How does a small helical protein grip a surface that is oily in the middle and polar around the edges? That was the problem posed by this site on a CBS domain-containing protein from Alphaproteobacteria. Leucines, isoleucines and aromatic rings offered plenty to bury, but flexible loops and charged side chains lay close by.

The target sequence: MKINQHLYLVFGGYLKRIGIDNFSNIKSLEYVGIYDSLSEAKKVWKSKSIKNIDYANKKFKVIPLFNLFDPSEKIFDYLKKLENLKIKVDSLTFDLEDDLFNIVKKLKKQNAGAGVVINKKKLRGIVTERDIIRVISKKKNKAFETKVKNFMTKKVIYININDTLINALEILKSSGFRHLPIYDDKNIKYYGILSYKDFLLGNIY

The starting binder, a 79-residue design with three helices: MLEKLSKEDRQFLFRKFKKAYKAYKKVKKNNSKKNLRKYIKAVGEFVENVFKKADLDPDSEDVLEALQEIAIEVLVFKR

Modelled complex:
Amino acid sequence: MKINQHLYLVFGGYLKRIGIDNFSNIKSLEYVGIYDSLSEAKKVWKSKSIKNIDYANKKFKVIPLFNLFDPSEKIFDYLKKLENLKIKVDSLTFDLEDDLFNIVKKLKKQNAGAGVVINKKKLRGIVTERDIIRVISKKKNKAFETKVKNFMTKKVIYININDTLINALEILKSSGFRHLPIYDDKNIKYYGILSYKDFLLGNIY
Amino acid sequence: MLEKLSKEDRQFLFRKFKKAYKAYKKVKKNNSKKNLRKYIKAVGEFVENVFKKADLDPDSEDVLEALQEIAIEVLVFKR
Repeated sequence: MKINQHLYLVFGGYLKRIGIDNFSNIKSLEYVGIYDSLSEAKKVWKSKSIKNIDYANKKFKVIPLFNLFDPSEKIFDYLKKLENLKIKVDSLTFDLEDDLFNIVKKLKKQNAGAGVVINKKKLRGIVTERDIIRVISKKKNKAFETKVKNFMTKKVIYININDTLINALEILKSSGFRHLPIYDDKNIKYYGILSYKDFLLGNIY
Repeated sequence: MLEKLSKEDRQFLFRKFKKAYKAYKKVKKNNSKKNLRKYIKAVGEFVENVFKKADLDPDSEDVLEALQEIAIEVLVFKR
């Protein structure tokens, strides 16, 4: 079932400076209420603003919660299994014998930040921007001819397709990685690579 | 970034988020005024307690973005 009803938050707080629309701290914000219509939220906002007119650096706002608690919003998809989500993951695969020159060309062509090394259908490694910087730093003039098998990250942390999105994000956040392969080692199947930004509350570039 | 909330506060806020999720599921099954009011109340309890508990960087410019970041922290780091 789809619910086409937006929620609106009314809140207030003290600005860092008069004339600058930045609040000082989220802990100092006054929660006013949540409303299911913009017109009701605006009435409450106006009443609060009038009652506080003598405080030059205090401001009340109405914001939609469509990216957080809108019933049509995907925040609750974080609790679903990856296999039950309509996600499209594209990722480059590399051969063990690809060199850095080939890797860089492929990454540029696909506008990608990482790729995995597959050999005999098995996940052998991952190549990230961090790995590229490392090999350039170490090999200098010889970097572009260096084979991927010699500079890839061999200990690949991955997640299975039947795990949840929240577990995937937990791994990404706790590890500091920006990329997480989705790989089923039982069925020897690679599904693609998950980027931290792909699923951060619908923030899309 | 990782230390916006204590572990105890994350666990408390996670329980509030789950309450909102349960209320959301009820609205999804039966979109009555009663179920919608319960959902709105549960969301309000989560947001109000974020305002009381979160120690966010004062340079955050968007309260919605701050709420999104806290919700992710609560869902991801509750464990």

No experiment stands behind these structures or outcomes; all are computed predictions. A script chose the changes, and each variant was built on and compared with the best design so far, called the parent.

## Variant 1: Swapping charged side chains

E48K+E61D left predicted affinity about level. Binder residue 48, in the second helix, lay against the target's Tyr31 as either glutamate or lysine, so that contact probably relied on the side chain's carbon stem more than its charge. Binder residue 61, in the third helix, had no steady partner in either form. The starting design remained the parent.

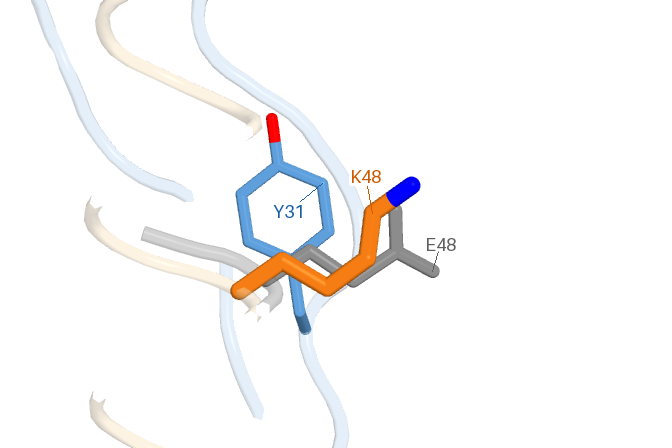
E48K beside the target's Tyr31, with the old side chain in gray, the new one in orange and target residues in blue. These views use one predicted model apiece and draw its polar contacts as dashes; a bond that most other predictions lack is treated as absent in the text.

## Variant 2: From a ring to a branch

F51L+L56I+E73K made modelled binding weaker and was dropped. In the binder's second helix, Phe51 had spread across the target's Phe11, Leu29, Glu30 and Tyr31, whereas leucine reached only Tyr31. Binder loop residue 56 still touched the target's Ile26, and residue 73 made no lasting contact either way. The missing ring was the likeliest cause, though it was not tested alone.

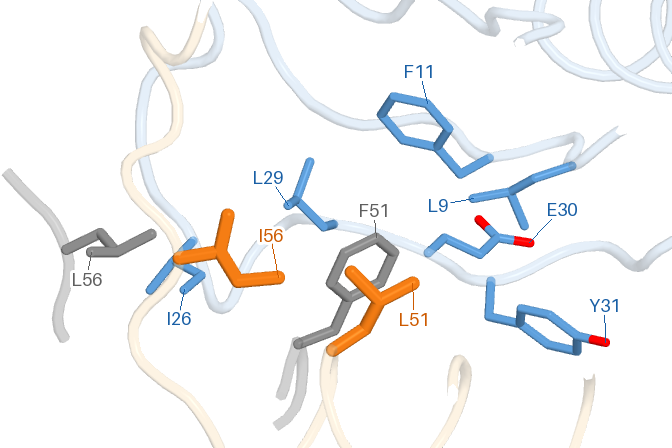
F51L and L56I with the target's Leu9, Phe11, Ile26, Leu29, Glu30 and Tyr31.

## Variant 3: Charge reversals and an amide

With K52E+D59R+V76Q, the binder was predicted to hold more loosely than the parent, which stayed. Replacing the binder's loop residue Asp59 with arginine removed a salt bridge to the target's Lys16, leaving a contact with Asn22. In the third helix, Val76 had touched the target's Leu169, while the more polar glutamine met Ile166. Either change could have been costly. Binder residue 52 only grazed the target's Lys27 throughout.

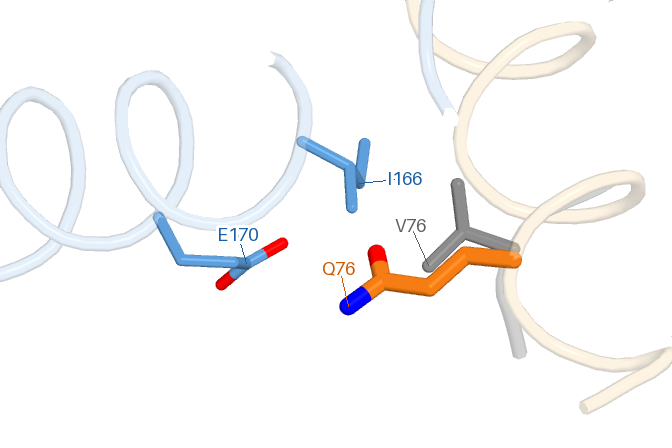
V76Q near the target's Ile166 and Glu170, with the old binder laid onto the new pose.

## Variant 4: Two aliphatic positions

I40V+L67D came out far worse than the parent in the predictions and was discarded. The binder's Ile40, in the second helix, had rested on the target's Leu7, Ile34 and Asp36, and its Leu67, in the third, on the target's Leu68. The variant could not be placed reliably, so its contacts were unknown. Putting a carboxylate against leucine was plausibly harsher than trimming a methyl group.

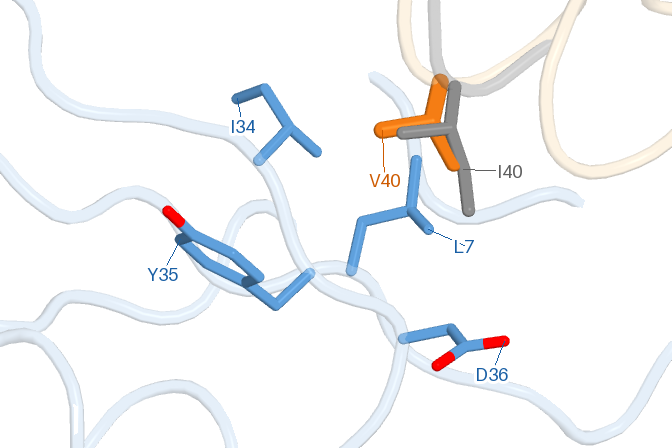
I40V near the target's Leu7, Ile34, Tyr35 and Asp36, with the variant laid onto the earlier design's pose.

## Variant 5: An aromatic in the third helix

For E48K+E61D+L75F, the computed verdict was a gain. The first two changes had been neutral together, which pointed to L75F. The binder's Leu75 had contacted the target's Ile75, Tyr78 and Ile166; phenylalanine kept Ile75 and reached Phe69 and Pro71, both good partners for a flat ring. The pose also shifted, bringing the binder's Tyr21 and Tyr24 onto the target's Phe69, so the benefit may have come partly from repacking. This became the parent, with all three changes.

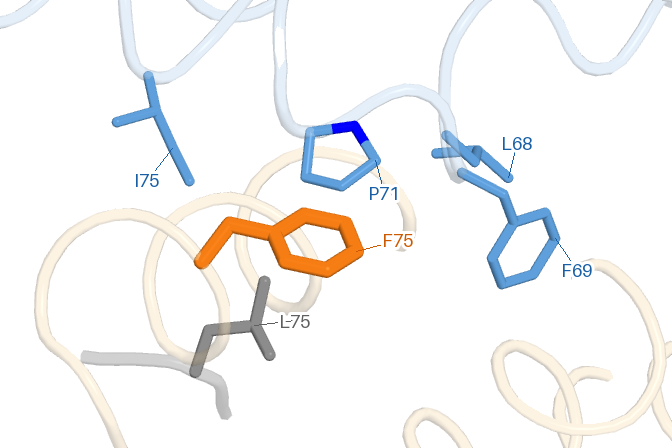
L75F among the target's Leu68, Phe69, Pro71 and Ile75, with the old binder laid onto the new pose.

## Variant 6: A pair of asparagines

P58N+F75N gave roughly unchanged predicted affinity. The binder's Asn75 gave up the ring's packing and only brushed the target's Leu68. In the loop before the third helix, Asn58 kept proline's contacts and added hydrogen bonds to the backbone of the target's Gly13 and Lys59. A gain may have offset a loss, but evidently Phe75 was not indispensable. The parent was kept.

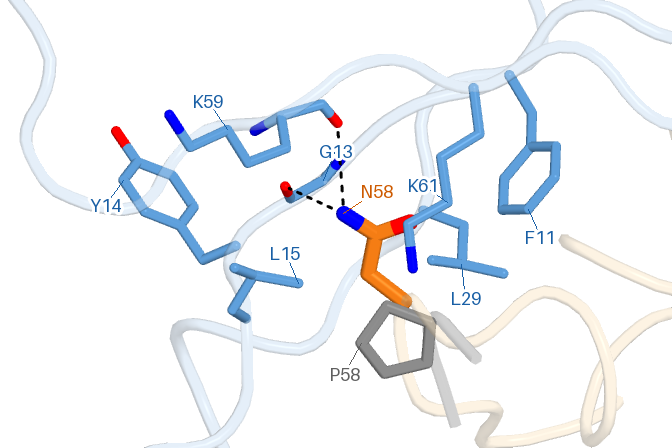
P58N with the target's Phe11, Gly13, Tyr14, Leu15, Leu29, Lys59 and Lys61.

## Variant 7: An isoleucine and a glutamine

F51I+E65Q made binding much weaker in the model and went no further. Like leucine earlier, isoleucine at binder position 51 retained only the target's Tyr31, suggesting again that a branched side chain could not cover the ring's footprint. Third-helix Glu65 had also leaned on the target's Leu200, whereas glutamine scarcely reached Leu201, so the blame could have been shared.

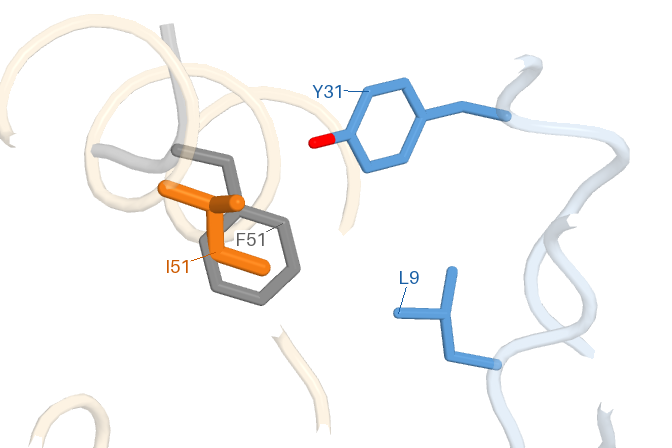
F51I beside the target's Leu9 and Tyr31, with the old binder laid onto the new pose.

## Variant 8: Adding hydrophobic surface

I40Y+K52L+Q68F likely bound more loosely than the parent, by the predictions, and was set aside. The binder's Tyr40 hydrogen-bonded to the target's Asp36, and its Leu52 touched Ile26 and Lys27. In the third helix, Phe68 added contact with the target's Phe66. But backbone hydrogen bonds to the target's Lys27 and Leu200 disappeared, and the pose moved, separating the binder's Phe51 from the target's Phe11 and Glu30. The new packing seemed to come at the expense of the old.

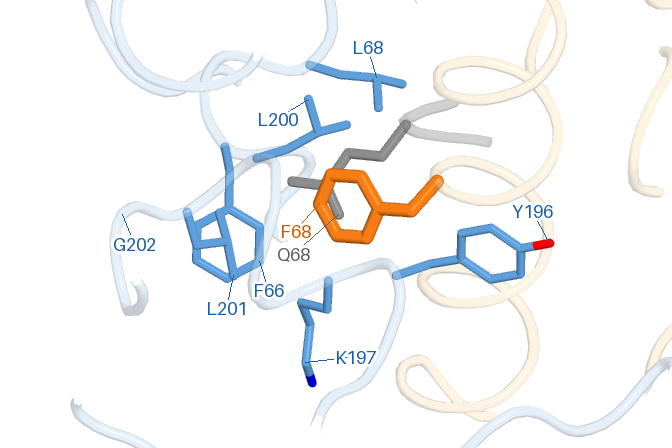
Q68F with the target's Phe66, Leu68, Tyr196, Lys197, Leu200, Leu201 and Gly202.

## Variant 9: Trimming side chains

Against the parent, Y21F+L67A+Q68S was computed to be far worse and was not kept. In the first helix, binder residue 21 held on to the target's Phe69 but lost Pro71. The binder's Ala67 still touched the target's Leu68, with less surface to offer, while Ser68 lost that leucine and glutamine's hydrogen bond to Leu200. New salt bridges to the target's Arg178 and Lys197 apparently could not compensate for the thinner packing.

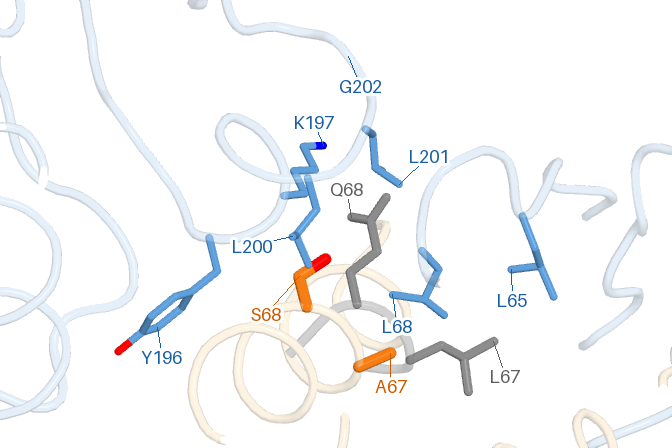
Q68S and L67A with the target's Leu65, Leu68, Tyr196, Lys197, Leu200, Leu201 and Gly202.

## Variant 10: Changes in the first two helices

The modelled verdict on F17K+Y39W+G44A was a loss, leaving the parent in place. The binder's Phe17 and Tyr39 had both pressed on the target's Phe69. Lys17 merely skimmed the target's Pro71, Trp39 lay against Gln5 and Leu7, and Ala44 met Tyr31. As the pose shifted, the binder's Tyr21 and Tyr24 also left that phenylalanine, although its Phe46 arrived. Breaking up this aromatic cluster was a plausible cause.

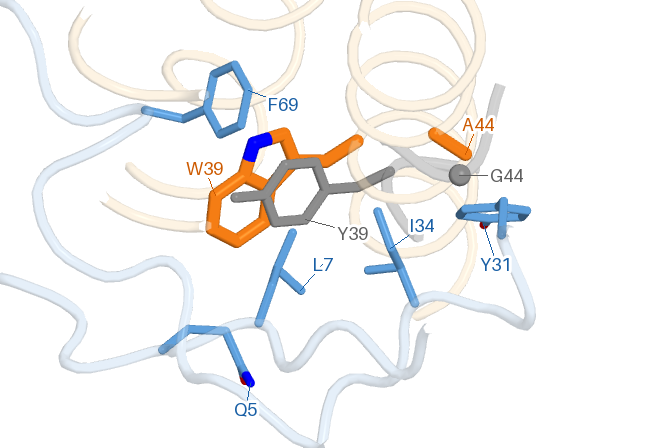
Y39W and G44A with the target's Gln5, Leu7, Tyr31, Ile34 and Phe69.

## Variant 11: Three phenylalanines

Y21F+V27F+V47F lowered predicted affinity and was dropped. The binder's Phe21 traded the target's Pro71 for Ser72, and its Phe27, also in the first helix, reached Gln5 where valine had grazed Ile3. In the second helix, Phe47 kept valine's contacts with the target's Leu9 and Tyr31 and added Leu65. These contacts did not explain the loss.

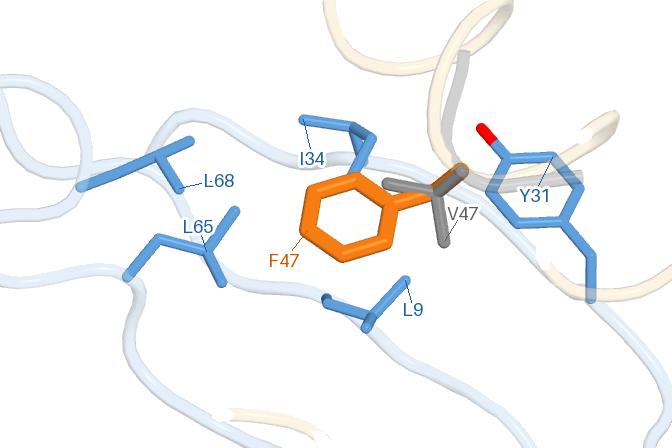
V47F among the target's Leu9, Tyr31, Ile34, Leu65 and Leu68.

## Variant 12: The loop before the third helix

D57S+P58G made predicted binding stronger. The binder's Asp57 had lacked a steady partner, but serine settled against the target's Asn25. Gly58 exchanged proline's contacts with the target's Gly13, Leu29 and Lys61 for a backbone-to-backbone hydrogen bond with Phe23. Glycine has both the amide hydrogen and the flexibility that proline lacks, which may have let the two loops meet. The pair shared the credit and was carried into the new parent.

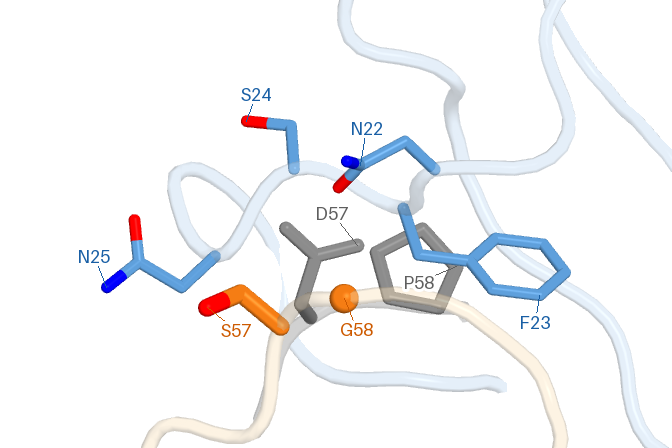
P58G and D57S beside the target's Asn22, Phe23, Ser24 and Asn25, with the old binder laid onto the new pose.

## Variant 13: Restoring starting residues

K48E+S57D+G58P was expected to bind more loosely than the parent, which stayed. The binder's Asp57 lost the target's Asn25, and Pro58 returned to Leu29 without the hydrogen bond to Phe23. Binder residue 48 still rested on the target's Tyr31, so the result reinforced the case for serine and glycine in the loop.

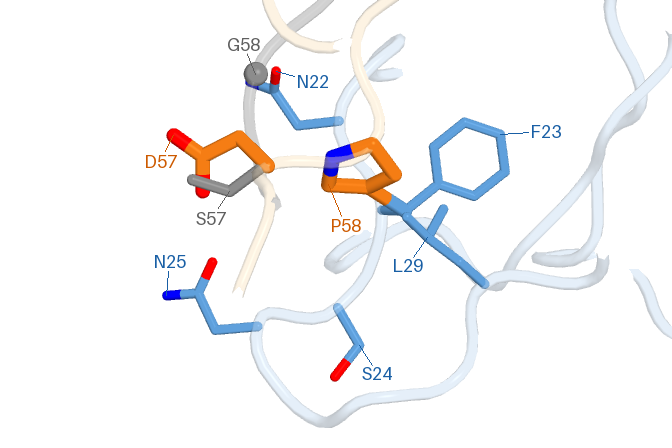
G58P and S57D with the target's Asn22, Phe23, Ser24, Asn25 and Leu29, the old binder laid onto the new pose.

## Variant 14: Three hydroxyl groups

S57T+V63S+F75Y fared far worse than the parent in the model and was rejected. The binder's Thr57 kept the target's Asn25. Third-helix Val63 had sat against the target's Phe11 and Leu29, whereas serine hardly reached Phe11. The pose shifted, and the binder's Tyr75 lay on the target's Ile75 and Tyr78 instead of Phe69, Pro71 and Phe76. Since asparagine had been tolerated at 75 in another setting, polarity there was not a sufficient explanation, and losing the valine may have mattered too.

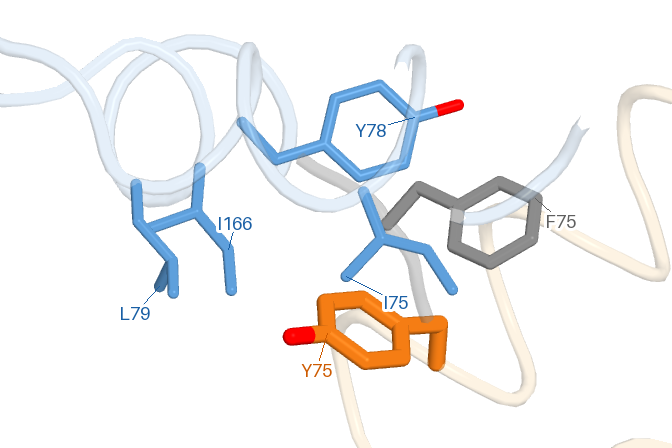
F75Y near the target's Ile75, Tyr78, Leu79 and Ile166, with the old binder laid onto the new pose.

## Variant 15: Larger side chains

For G44V+V63Y+K78Y, the predicted verdict was a large loss, and the parent stood. No dependable pose emerged. The binder's Gly44 had sat just off the target's Tyr31 and Ile34, and its Val63 against Phe11 and Leu29, so larger residues may have crowded either spot. Lys78, in the binder's tail, had made no steady contact.

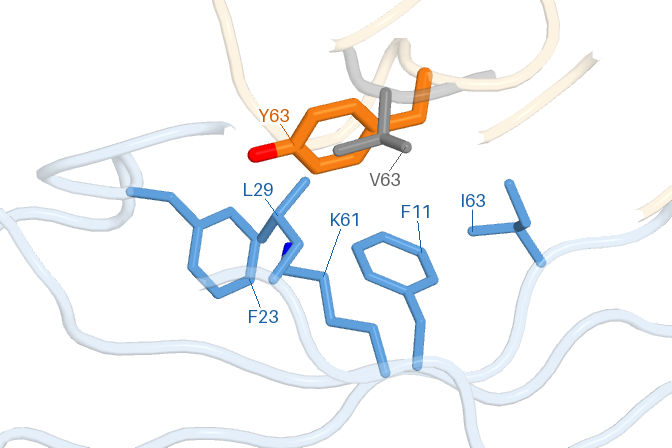
V63Y with the target's Phe11, Phe23, Leu29, Lys61 and Ile63.

## What the predictions favored

Variant 12 was the best overall. It carried E48K+D57S+P58G+E61D+L75F, had a confidently modelled interface and was predicted to bind far better than the start.

Its sequence: MLEKLSKEDRQFLFRKFKKAYKAYKKVKKNNSKKNLRKYIKAVGEFVKNVFKKADLSGDSDDVLEALQEIAIEVFVFKR

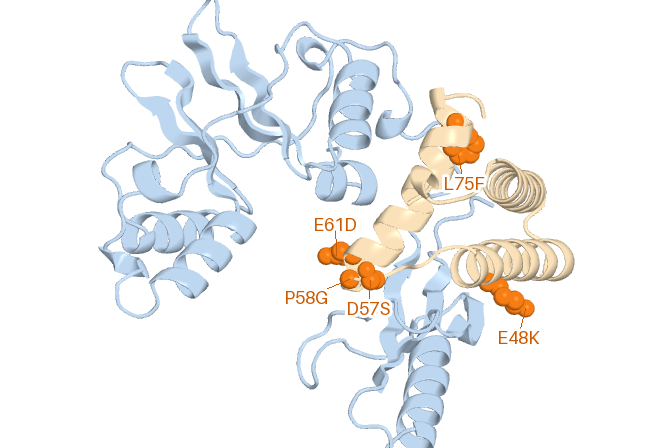
The whole final complex, with the target in pale blue, the binder in pale orange and side chains that differ from the start as orange spheres.

Because changes came in groups, most lessons were inferences. The predictions favored aromatics at binder positions 17, 39 and 46 around the target's Phe69, and a phenylalanine at 51 spanning the target's Phe11, Leu29 and Tyr31. At binder position 75, phenylalanine improved on leucine, though a variant with asparagine held level. Between these rings, the binder's Ile40, Val43, Val47 and Val63 supplied compact hydrophobic packing, while Ser57 and Gly58 fitted the target's loop from Phe23 to Asn25. Charge at binder position 48 seemed to matter little.

The predictions disfavored variants that replaced the binder's Phe51 with a branched residue, shortened or charged Leu67, altered Gln68, enlarged Gly44, or resized Ile40 or Val63 in either direction. Above all, they favored side chains sized to the oily surface, since extra bulk or new salt bridges did not rescue designs whose existing packing had been disturbed.